Scientist: The target is the TnpV protein from Actinomycetes: MNPYGTRMREHYAKHRATELAAIADPESFFEELGLQIEAEIDTLADQIAGPSDPSEGYLERVGRLTEARTTAESEVLRQHMRPGLTTPPNT

The starting minibinder is: QTRREGARPPGYGPIEVELLQPFEHEGRRYRFFRLEAYSADPAEAEVPALSAVAIIDVETKRFNLWPPRLSPEQAEIFEEAVREVAAEL

A model of the two together, with the target as the first chain:
Amino acid sequence: MNPYGTRMREHYAKHRATELAAIADPESFFEELGLQIEAEIDTLADQIAGPSDPSEGYLERVGRLTEARTTAESEVLRQHMRPGLTTPPNT
Amino acid sequence: QTRREGARPPGYGPIEVELLQPFEHEGRRYRFFRLEAYSADPAEAEVPALSAVAIIDVETKRFNLWPPRLSPEQAEIFEEAVREVAAEL
């Protein structure tokens, strides 16, 4: 199970315990959710990072790409932690 | 991961600092940090509300901070946290 699946299982245990208890196969459920979140993060991180800038140095590129992924992780996880009102990412 | 109690952006908890994978480039050694602040509201504290990335040159202790979407006041507080981390290297 990837770290995002683990993180969501912890979230369900703390805040959505009744829903967690109703899941017949929690291991499979959070493994699949973790993969979905990972794909959403990859997509959003690419969008935030934007196209390469040929004038950009190596350190600037590392910083920009890393910051973009950090931001994407937070935003995607926040959306999954707010059930019922989350806008679908395909908009 | 360390908590910087003295570096607290207004409306948030202390800055949490995480060491990422160090690296070398052109013969120079760098340390790589994620800095995150959480909302002071425990119900919203599962995900960082503010974040930044710092790259610190190990030998000179000079650093660059990649861009938090922060007010100038918040950015200065993040820079103070980076200076504390750099002094410990």
């Amino acid at each position: 199970m990837n770290p995002y699946g683990t993180r969501m299982r912890e979230h369900y245990a703390k805040h959505r315990a009744t829903e967690l208890a109703a899941i017949a196969d929690p291991e499979s459920f959070f493994e699949e959710l973790g993969l979905q979140i990972e794909a959403e993060i990859d997509t959003l991180a690419d969008q935030i990072a934007g196209p390469s800038d040929p004038s950009e140095g190596y350190l600037e590129r590392v910083g920009r790409l890393t910051e973009a992924r950090t931001t994407a992780e937070s935003e995607v996880l926040r959306q999954h932690m707010r059930p019922g009102l989350t806008t679908p990412p395909n908009t | 991961q360390t908590r910087r109690e003295g570096a607290r952006p207004p409306g948030y908890g202390p800055i949490e600092v995480e060491l990422l994978q160090p690296f070398e480039h052109e013969g120079r050694r760098y340390r790589f940090f994620r800095l995150e602040a959480y909302s002071a509201d425990p119900a919203e504290a599962e995900v960082p509300a503010l974040s930044a990335v710092a790259i610190i040159d190990v030998e000179t202790k000079r650093f660059n901070l990649w861009p938090p979407r922060l007010s100038p006041e918040q950015a200065e507080i993040f820079e103070e946290a980076v200076r504390e981390v750099a002094a410990e290297l």

Colleague: Every structure and outcome here is a computed view of the interface, not a laboratory measurement.

Scientist: The first trial is Y30W, on binder strand 2, where Tyr30 rests against target Leu59. Is this variant predicted to bind worse than the start?

Colleague: Yes, it is predicted to be worse. Trp30 still meets Leu59, but binder Trp66 loses that residue and binder Ile55 loses target Val62. The larger ring may crowd its neighbours. The start remains the current lead.

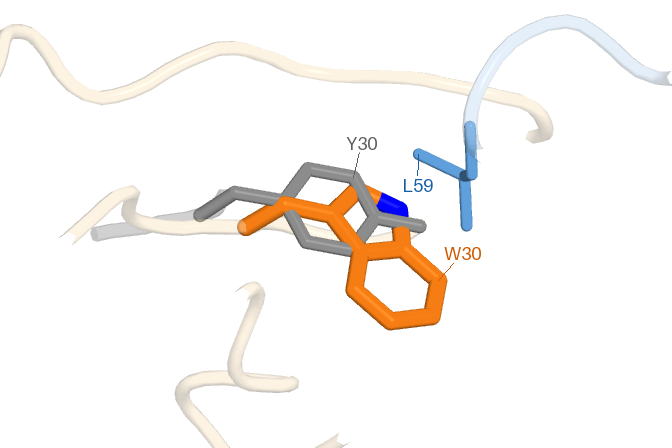
Y30W beside target Leu59, with the old side chain gray, the new one orange and target residues blue. Here and below, any dashes link polar atoms that lie close in one sampled model; a bond that most other predictions lack is treated as absent in the text.

Scientist: Binder Trp66, on strand 4, lies across target Leu59, Glu60, Gly63 and Glu67. Would predicted binding be better or worse after W66D?

Colleague: Worse, apparently. Asp66 makes no lasting contact with the target. A short, negative side chain probably cannot cover this stretch of helix, and the nearby glutamates may repel it.

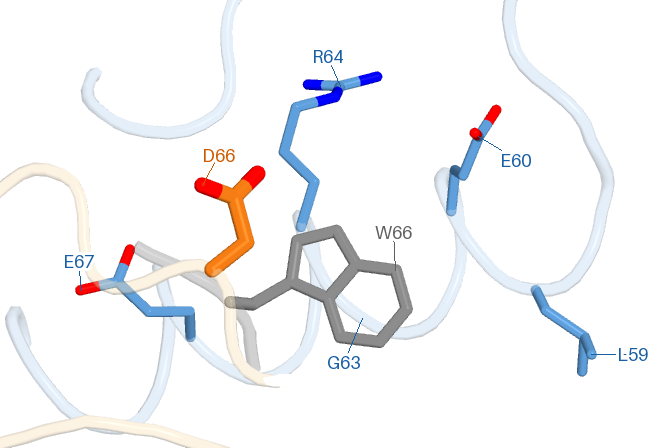
W66D with target Leu59, Glu60, Gly63, Arg64 and Glu67.

Scientist: The next trial pairs W66Y, at that same site, with P48L in a binder loop, where the Pro48 backbone hydrogen-bonds to target Arg78. Would that be a gain or a loss for binding?

Colleague: A predicted loss. Tyr66 keeps much of the packing and hydrogen-bonds to the backbone of target Leu59, but Leu48 only grazes Arg78, and binder Val47 loses target Leu77. The loop may be unsettled, though this trial cannot separate the replacements.

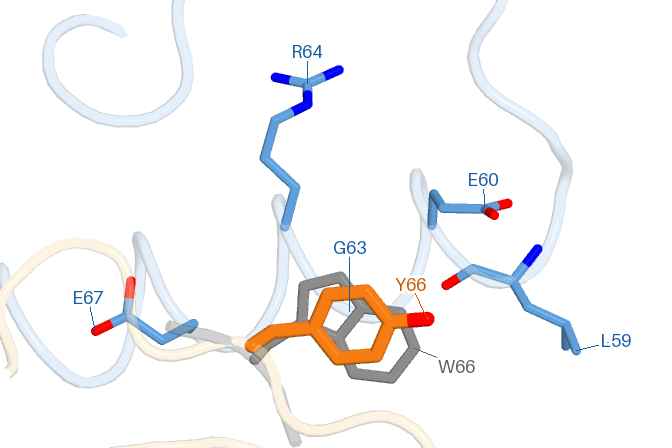
W66Y with target Leu59, Glu60, Gly63, Arg64 and Glu67.

Scientist: Does P48Q alone, where the binder backbone meets target Arg78, strengthen or weaken the complex?

Colleague: It weakens it, in the prediction. The variant cannot be placed reliably on the target, so contacts offer no explanation. Proline restricts backbone motion, and the loop may need that stiffness.

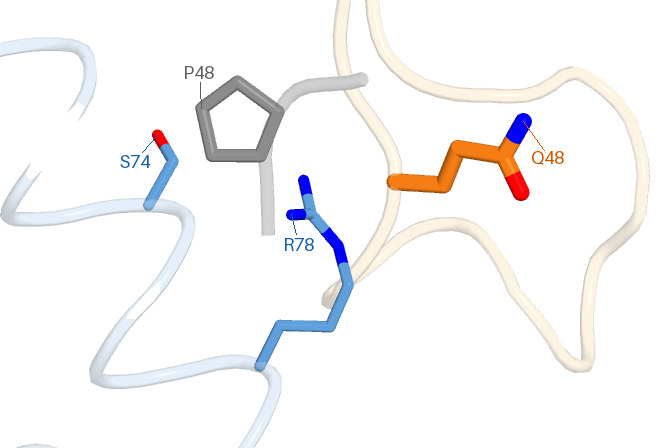
P48Q laid onto the earlier design's pose, near target Ser74 and Arg78.

Scientist: Pro68, in another binder loop, has no consistent target contact. Is the P68R variant better, worse or the same as the current lead?

Colleague: Better, as modelled, so it becomes the current lead. Arg68 forms a salt bridge with target Glu60, and binder Trp66 gains contact with target Arg64. A long, positive side chain plausibly suits this acidic patch, reaching a charge that proline cannot use.

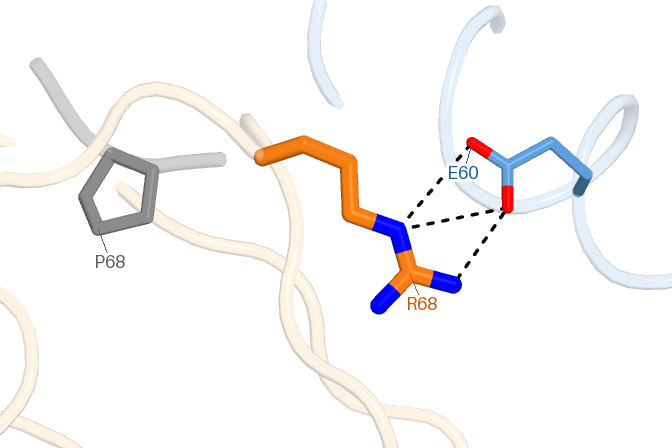
P68R near target Glu60, with the old binder laid onto the new pose.

Scientist: Binder Ile55, on strand 3, now sits against target Val62. Is the I55H variant worse at binding than the current lead?

Colleague: Yes, it is predicted to be far worse. His55 touches target Leu59 instead, while binder Phe32 shifts from target Thr66 to Gly63 and binder Trp66 loses target Arg64. A polar ring probably fits this hydrophobic patch poorly and disturbs the surrounding packing.

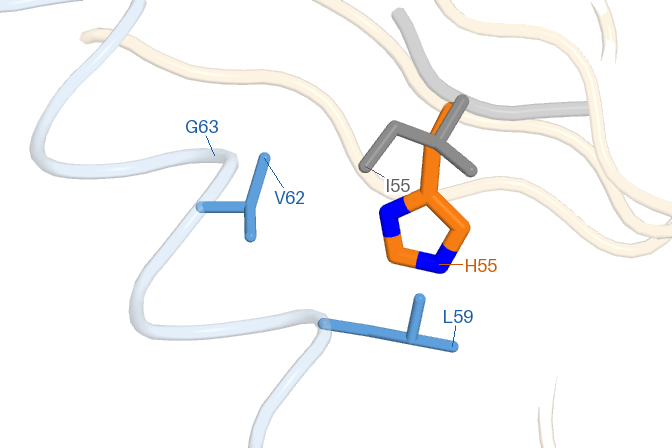
I55H with target Leu59, Val62 and Gly63.

Scientist: Binder loop residue Glu44 has a salt bridge to target Arg82, while binder Trp66 covers its helical patch and hydrogen-bonds to target Glu60. Would binding be better or worse after E44Q with W66A?

Colleague: Far worse, by the prediction. Gln44 only brushes target Arg78, and Ala66 hardly reaches target Glu67, which binder Pro67 also loses. Removing either the salt bridge or the broad ring could matter, and their shares are unknown.

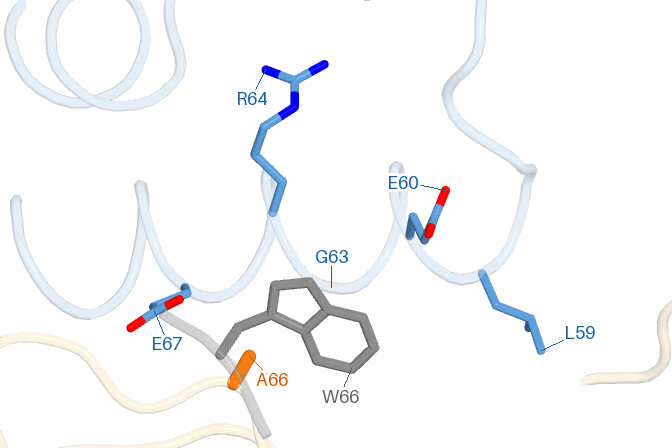
W66A with target Leu59, Glu60, Gly63, Arg64 and Glu67.

Scientist: On strand 2, binder Phe32 contacts target Val62 and Thr66. Would F32L be a gain or a loss for binding?

Colleague: A predicted gain, and F32L joins P68R in the current lead. Leu32 keeps the same partners, and binder Arg34 gains a salt bridge with target Glu73. The smaller hydrophobic side chain may let the strand settle more comfortably against the helix.

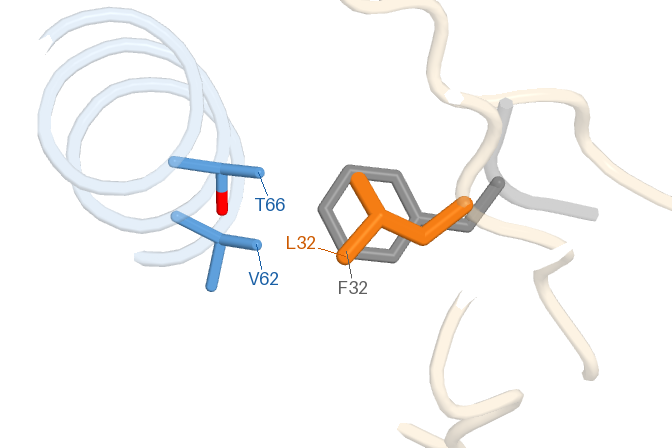
F32L with target Val62 and Thr66.

Scientist: Binder Phe23, on strand 1, meets target Tyr58, Leu59 and Val62, while binder Ser51, on strand 3, skims target Thr70 and Ser74. Does F23D with S51L strengthen or weaken the complex?

Colleague: It is expected to weaken it. Asp23 touches and hydrogen-bonds to Tyr58 but gives up Leu59 and Val62, while Leu51 rests on target Thr70 and Thr71. A charge beside the hydrophobic patch may be costly, or leucine may be too bulky; neither is tested alone.

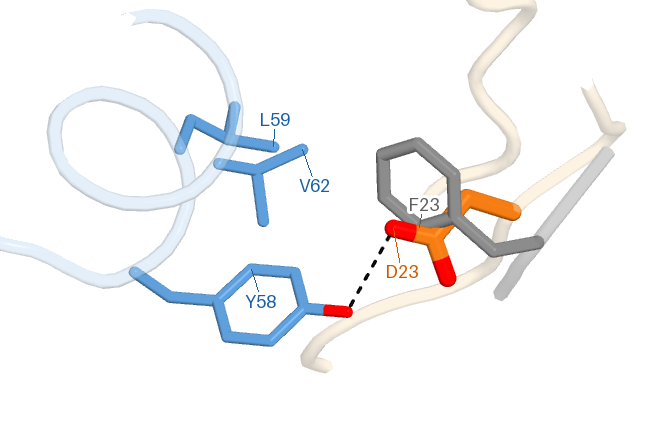
F23D with target Tyr58, Leu59 and Val62.

Scientist: Binder loop residue Arg69 forms a salt bridge with target Glu67. Is the R69K variant better, worse or the same for binding?

Colleague: About the same in the prediction, so the current lead stays. Lys69 keeps the charge but finds no stable partner on the target. That suggests this salt bridge contributes little, as is common for ion pairs exposed to water.

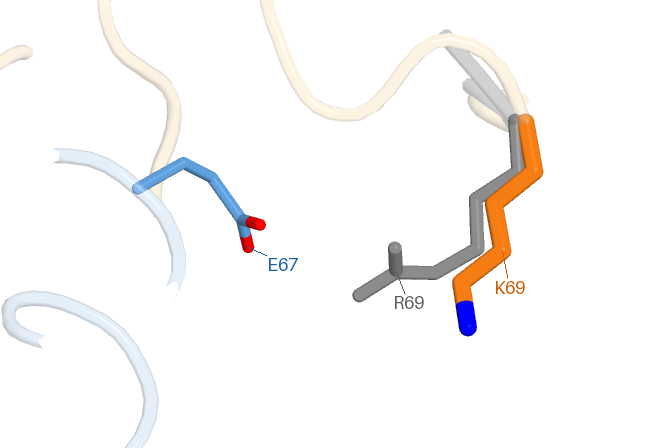
R69K near target Glu67.

Scientist: Binder Leu32 touches target Val62 and Thr66, and binder Ile55 touches target Leu59 and Val62. Is a variant with L32N and I55V worse than the current lead?

Colleague: Yes, its computed binding is worse. Asn32 hydrogen-bonds to Thr66 but loses the packing, and Val55 scarcely reaches the helix. The bridge from binder Arg68 to target Glu60 also goes. Together, the replacements probably remove more hydrophobic contact than a hydrogen bond repays.

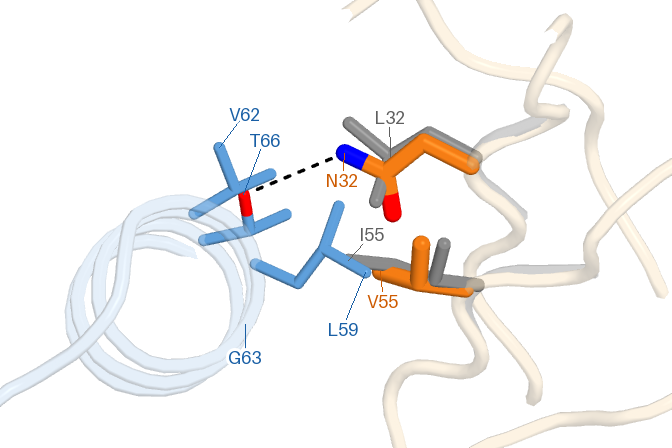
I55V and L32N with target Leu59, Val62, Gly63 and Thr66.

Scientist: Binder Pro48 still has its backbone bond to target Arg78. Would predicted binding be better or worse after P48L alone?

Colleague: Worse, it seems. Leu48 makes only glancing contact with Arg78. Binder Glu46 loses its packing against target His11 and Met81, and binder Val47 loses target Leu77, although salt bridges appear elsewhere. With glutamine also faring worse, proline likely shapes the loop so that its neighbours can engage.

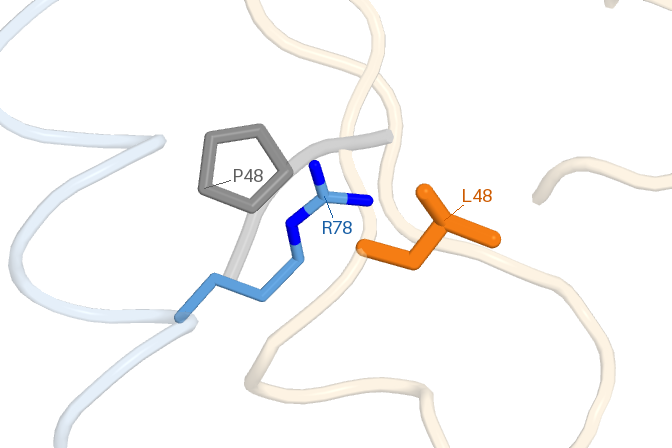
P48L near target Arg78, with the old binder laid onto the new pose.

Scientist: Would F23W, enlarging the binder ring that meets target Tyr58, Leu59 and Val62, be a gain or a loss?

Colleague: Neither one, as predicted, and it is not kept. Trp23 lies against Tyr58 and hydrogen-bonds to it, but leaves Leu59 and Val62. Binder Arg68 gains a bridge to target Glu67, while binder Trp66 loses its bond to target Glu60. These changes may roughly cancel.

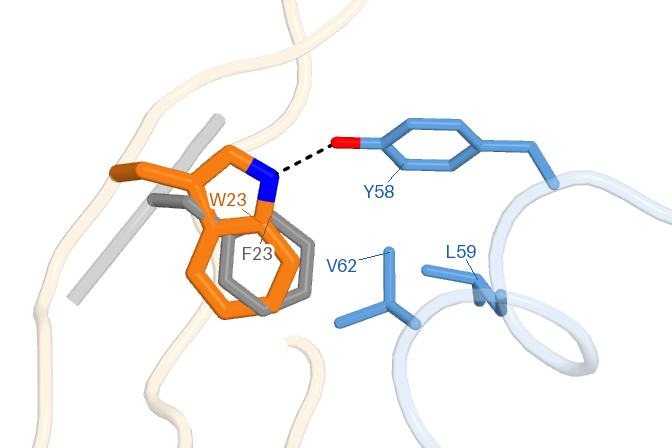
F23W with target Tyr58, Leu59 and Val62.

Scientist: Binder Trp66 spans target Leu59, Glu60, Gly63, Arg64 and Glu67. Does W66M strengthen or weaken the complex?

Colleague: It weakens the modelled complex. Met66 retains only Gly63, and binder Arg68 switches its bridge from Glu60 to Glu67. Being hydrophobic seems insufficient here. Glycine has no side chain and leaves a shallow opening on a helix, which a flat ring probably covers better than a flexible chain.

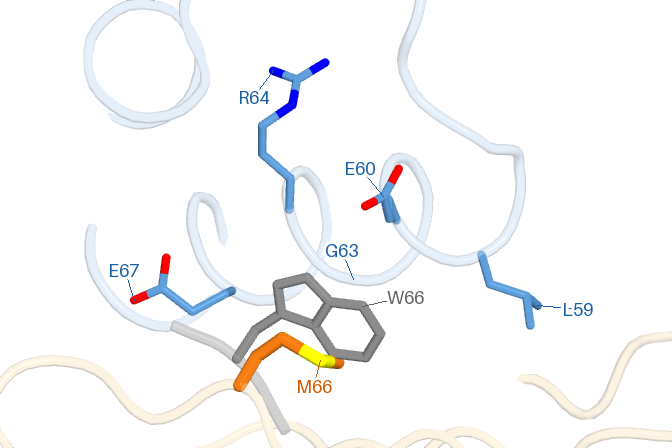
W66M with target Leu59, Glu60, Gly63, Arg64 and Glu67.

Scientist: Next, F23V replaces the binder ring beside target Tyr58, Leu59 and Val62, and R69Y replaces the arginine paired with target Glu67. Is that better, worse or the same?

Colleague: Predicted binding is about the same, leaving the current lead unchanged. Val23 only brushes Tyr58 and Leu59, and Tyr69 has no persistent contact. Binder His25 picks up Leu59, which may compensate. Neither original side chain appears essential.

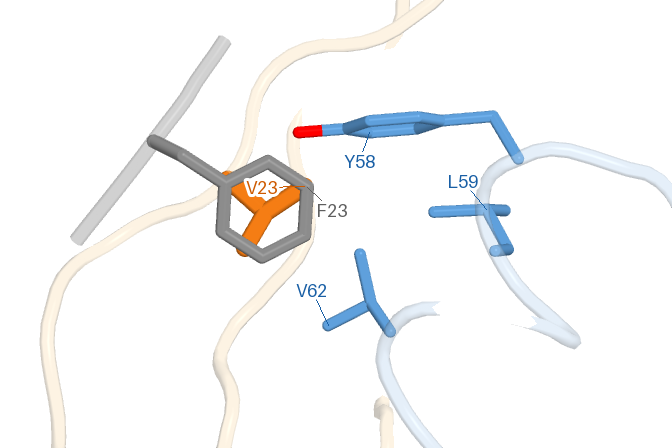
F23V with target Tyr58, Leu59 and Val62.

Scientist: Binder Ser51 lightly touches target Thr70 and Ser74, and binder loop residue Pro67 leans on target Glu67. Is a variant with S51V and P67G worse than the current lead?

Colleague: No, it is predicted to bind better, and both replacements carry forward. Val51 nestles against target Thr70 and Thr71, while Gly67 hardly touches Glu67. Binder Pro48 adds a backbone hydrogen bond to Ser74. Binder Arg68 gives up target Glu60 but reaches target Ile48 and makes a backbone hydrogen bond to Glu67. Valine may fill a gap while glycine lets the loop rearrange, but neither can be credited alone.

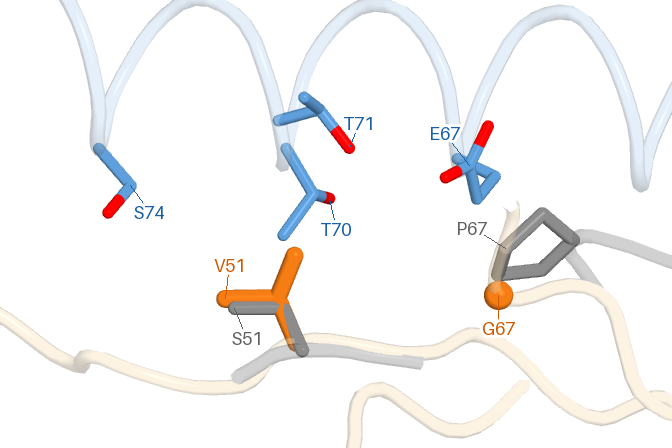
S51V and P67G with target Glu67, Thr70, Thr71 and Ser74.

Scientist: Binder Trp66 now covers target Leu59, Glu60, Gly63 and Glu67. Would binding be better or worse after W66F?

Colleague: Neither, it is expected to be similar, so Trp66 stays. Phe66 loses Leu59 but keeps the rest, and binder Arg68 adds a hydrogen bond to the backbone of target Ile48. In this design, a smaller aromatic face seems sufficient.

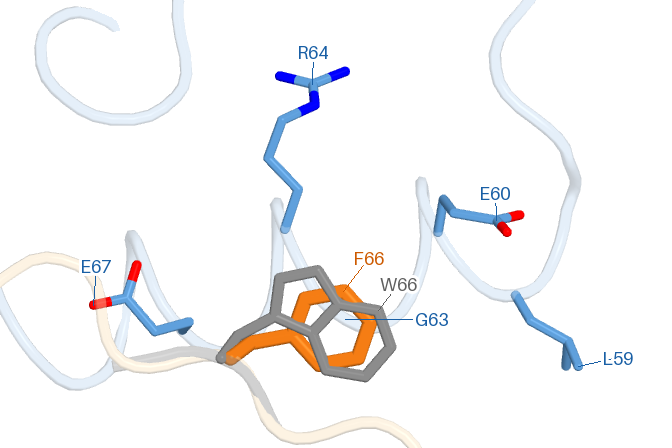
W66F with target Leu59, Glu60, Gly63, Arg64 and Glu67.

Scientist: Binder loop residue Val47 sits among target Ser74, Leu77, Arg78 and Met81. Would V47W be a gain or a loss for binding?

Colleague: Neither, according to the prediction, and Val47 stays. Trp47 trades Ser74 for target Arg82, while binder Pro48 loses its backbone bond to Arg78. The site seems to accept a larger hydrophobic group, with any benefit perhaps offset by the lost bond.

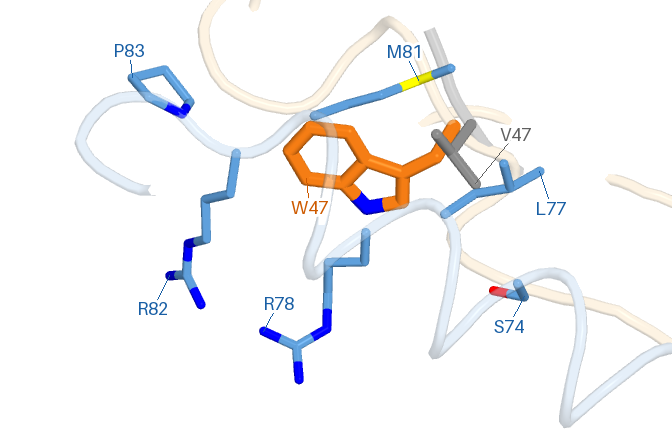
V47W with target Ser74, Leu77, Arg78, Met81, Arg82 and Pro83.

Scientist: Binder Glu44 now has no regular target partner, and binder Val53, on strand 3, contacts target Thr66 and Glu67. Does E44Q with V53E strengthen or weaken the complex?

Colleague: It is predicted to weaken it. Gln44 remains unengaged. Glu53 keeps valine's partners and hydrogen-bonds to target Thr70, but binder Leu32 loses target Val62. A negative charge beside Glu67 is a plausible cause, though the trial does not isolate it.

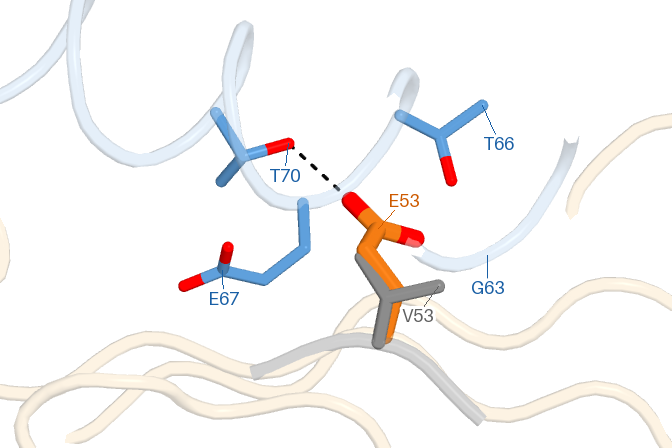
V53E with target Gly63, Thr66, Glu67 and Thr70.

Scientist: Which design is best overall?

Colleague: The one carrying F32L, S51V, P67G and P68R. It is predicted to bind far better than the start, with a confidently modelled interface. Its sequence is: QTRREGARPPGYGPIEVELLQPFEHEGRRYRLFRLEAYSADPAEAEVPALVAVAIIDVETKRFNLWGRRLSPEQAEIFEEAVREVAAEL

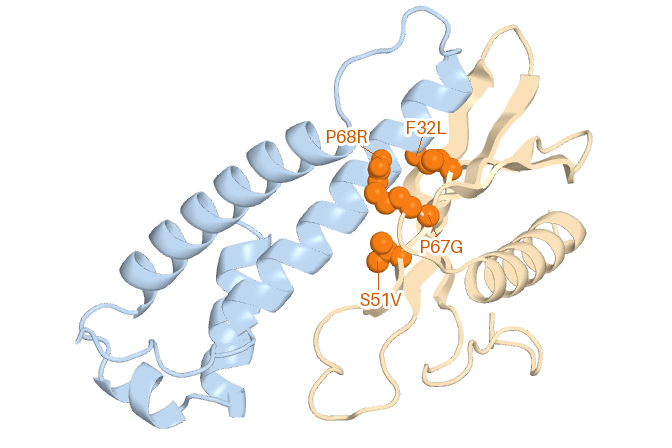
The final complex, with the target pale blue, the binder pale orange and side chains that differ from the start as orange spheres.

Scientist: What does this target want from a binder?

Colleague: The predictions favor compact hydrophobic side chains along the target's helical face: binder Leu32 and Ile55 against target Leu59, Val62 and Thr66, and binder Val53 and Val51 against target Thr66, Glu67, Thr70 and Thr71. They favor tryptophan or phenylalanine at binder position 66, over target Gly63. In the binder's loops, they favor proline at 48 beside target Arg78, a hydrophobic residue at 47, and arginine at 68 near target Glu60 and Glu67. Val51 and Gly67 are supported only as a pair, while binder positions 23 and 69 tolerate some variety.

The binder replacements that the predictions disfavor are histidine at 55, tryptophan at 30, loss of Pro48 and loss of the ring at 66. Paired trials also caution against acidic residues at 23 or 53, and against thinning the packing at 32 and 55, even when a new hydrogen bond appears.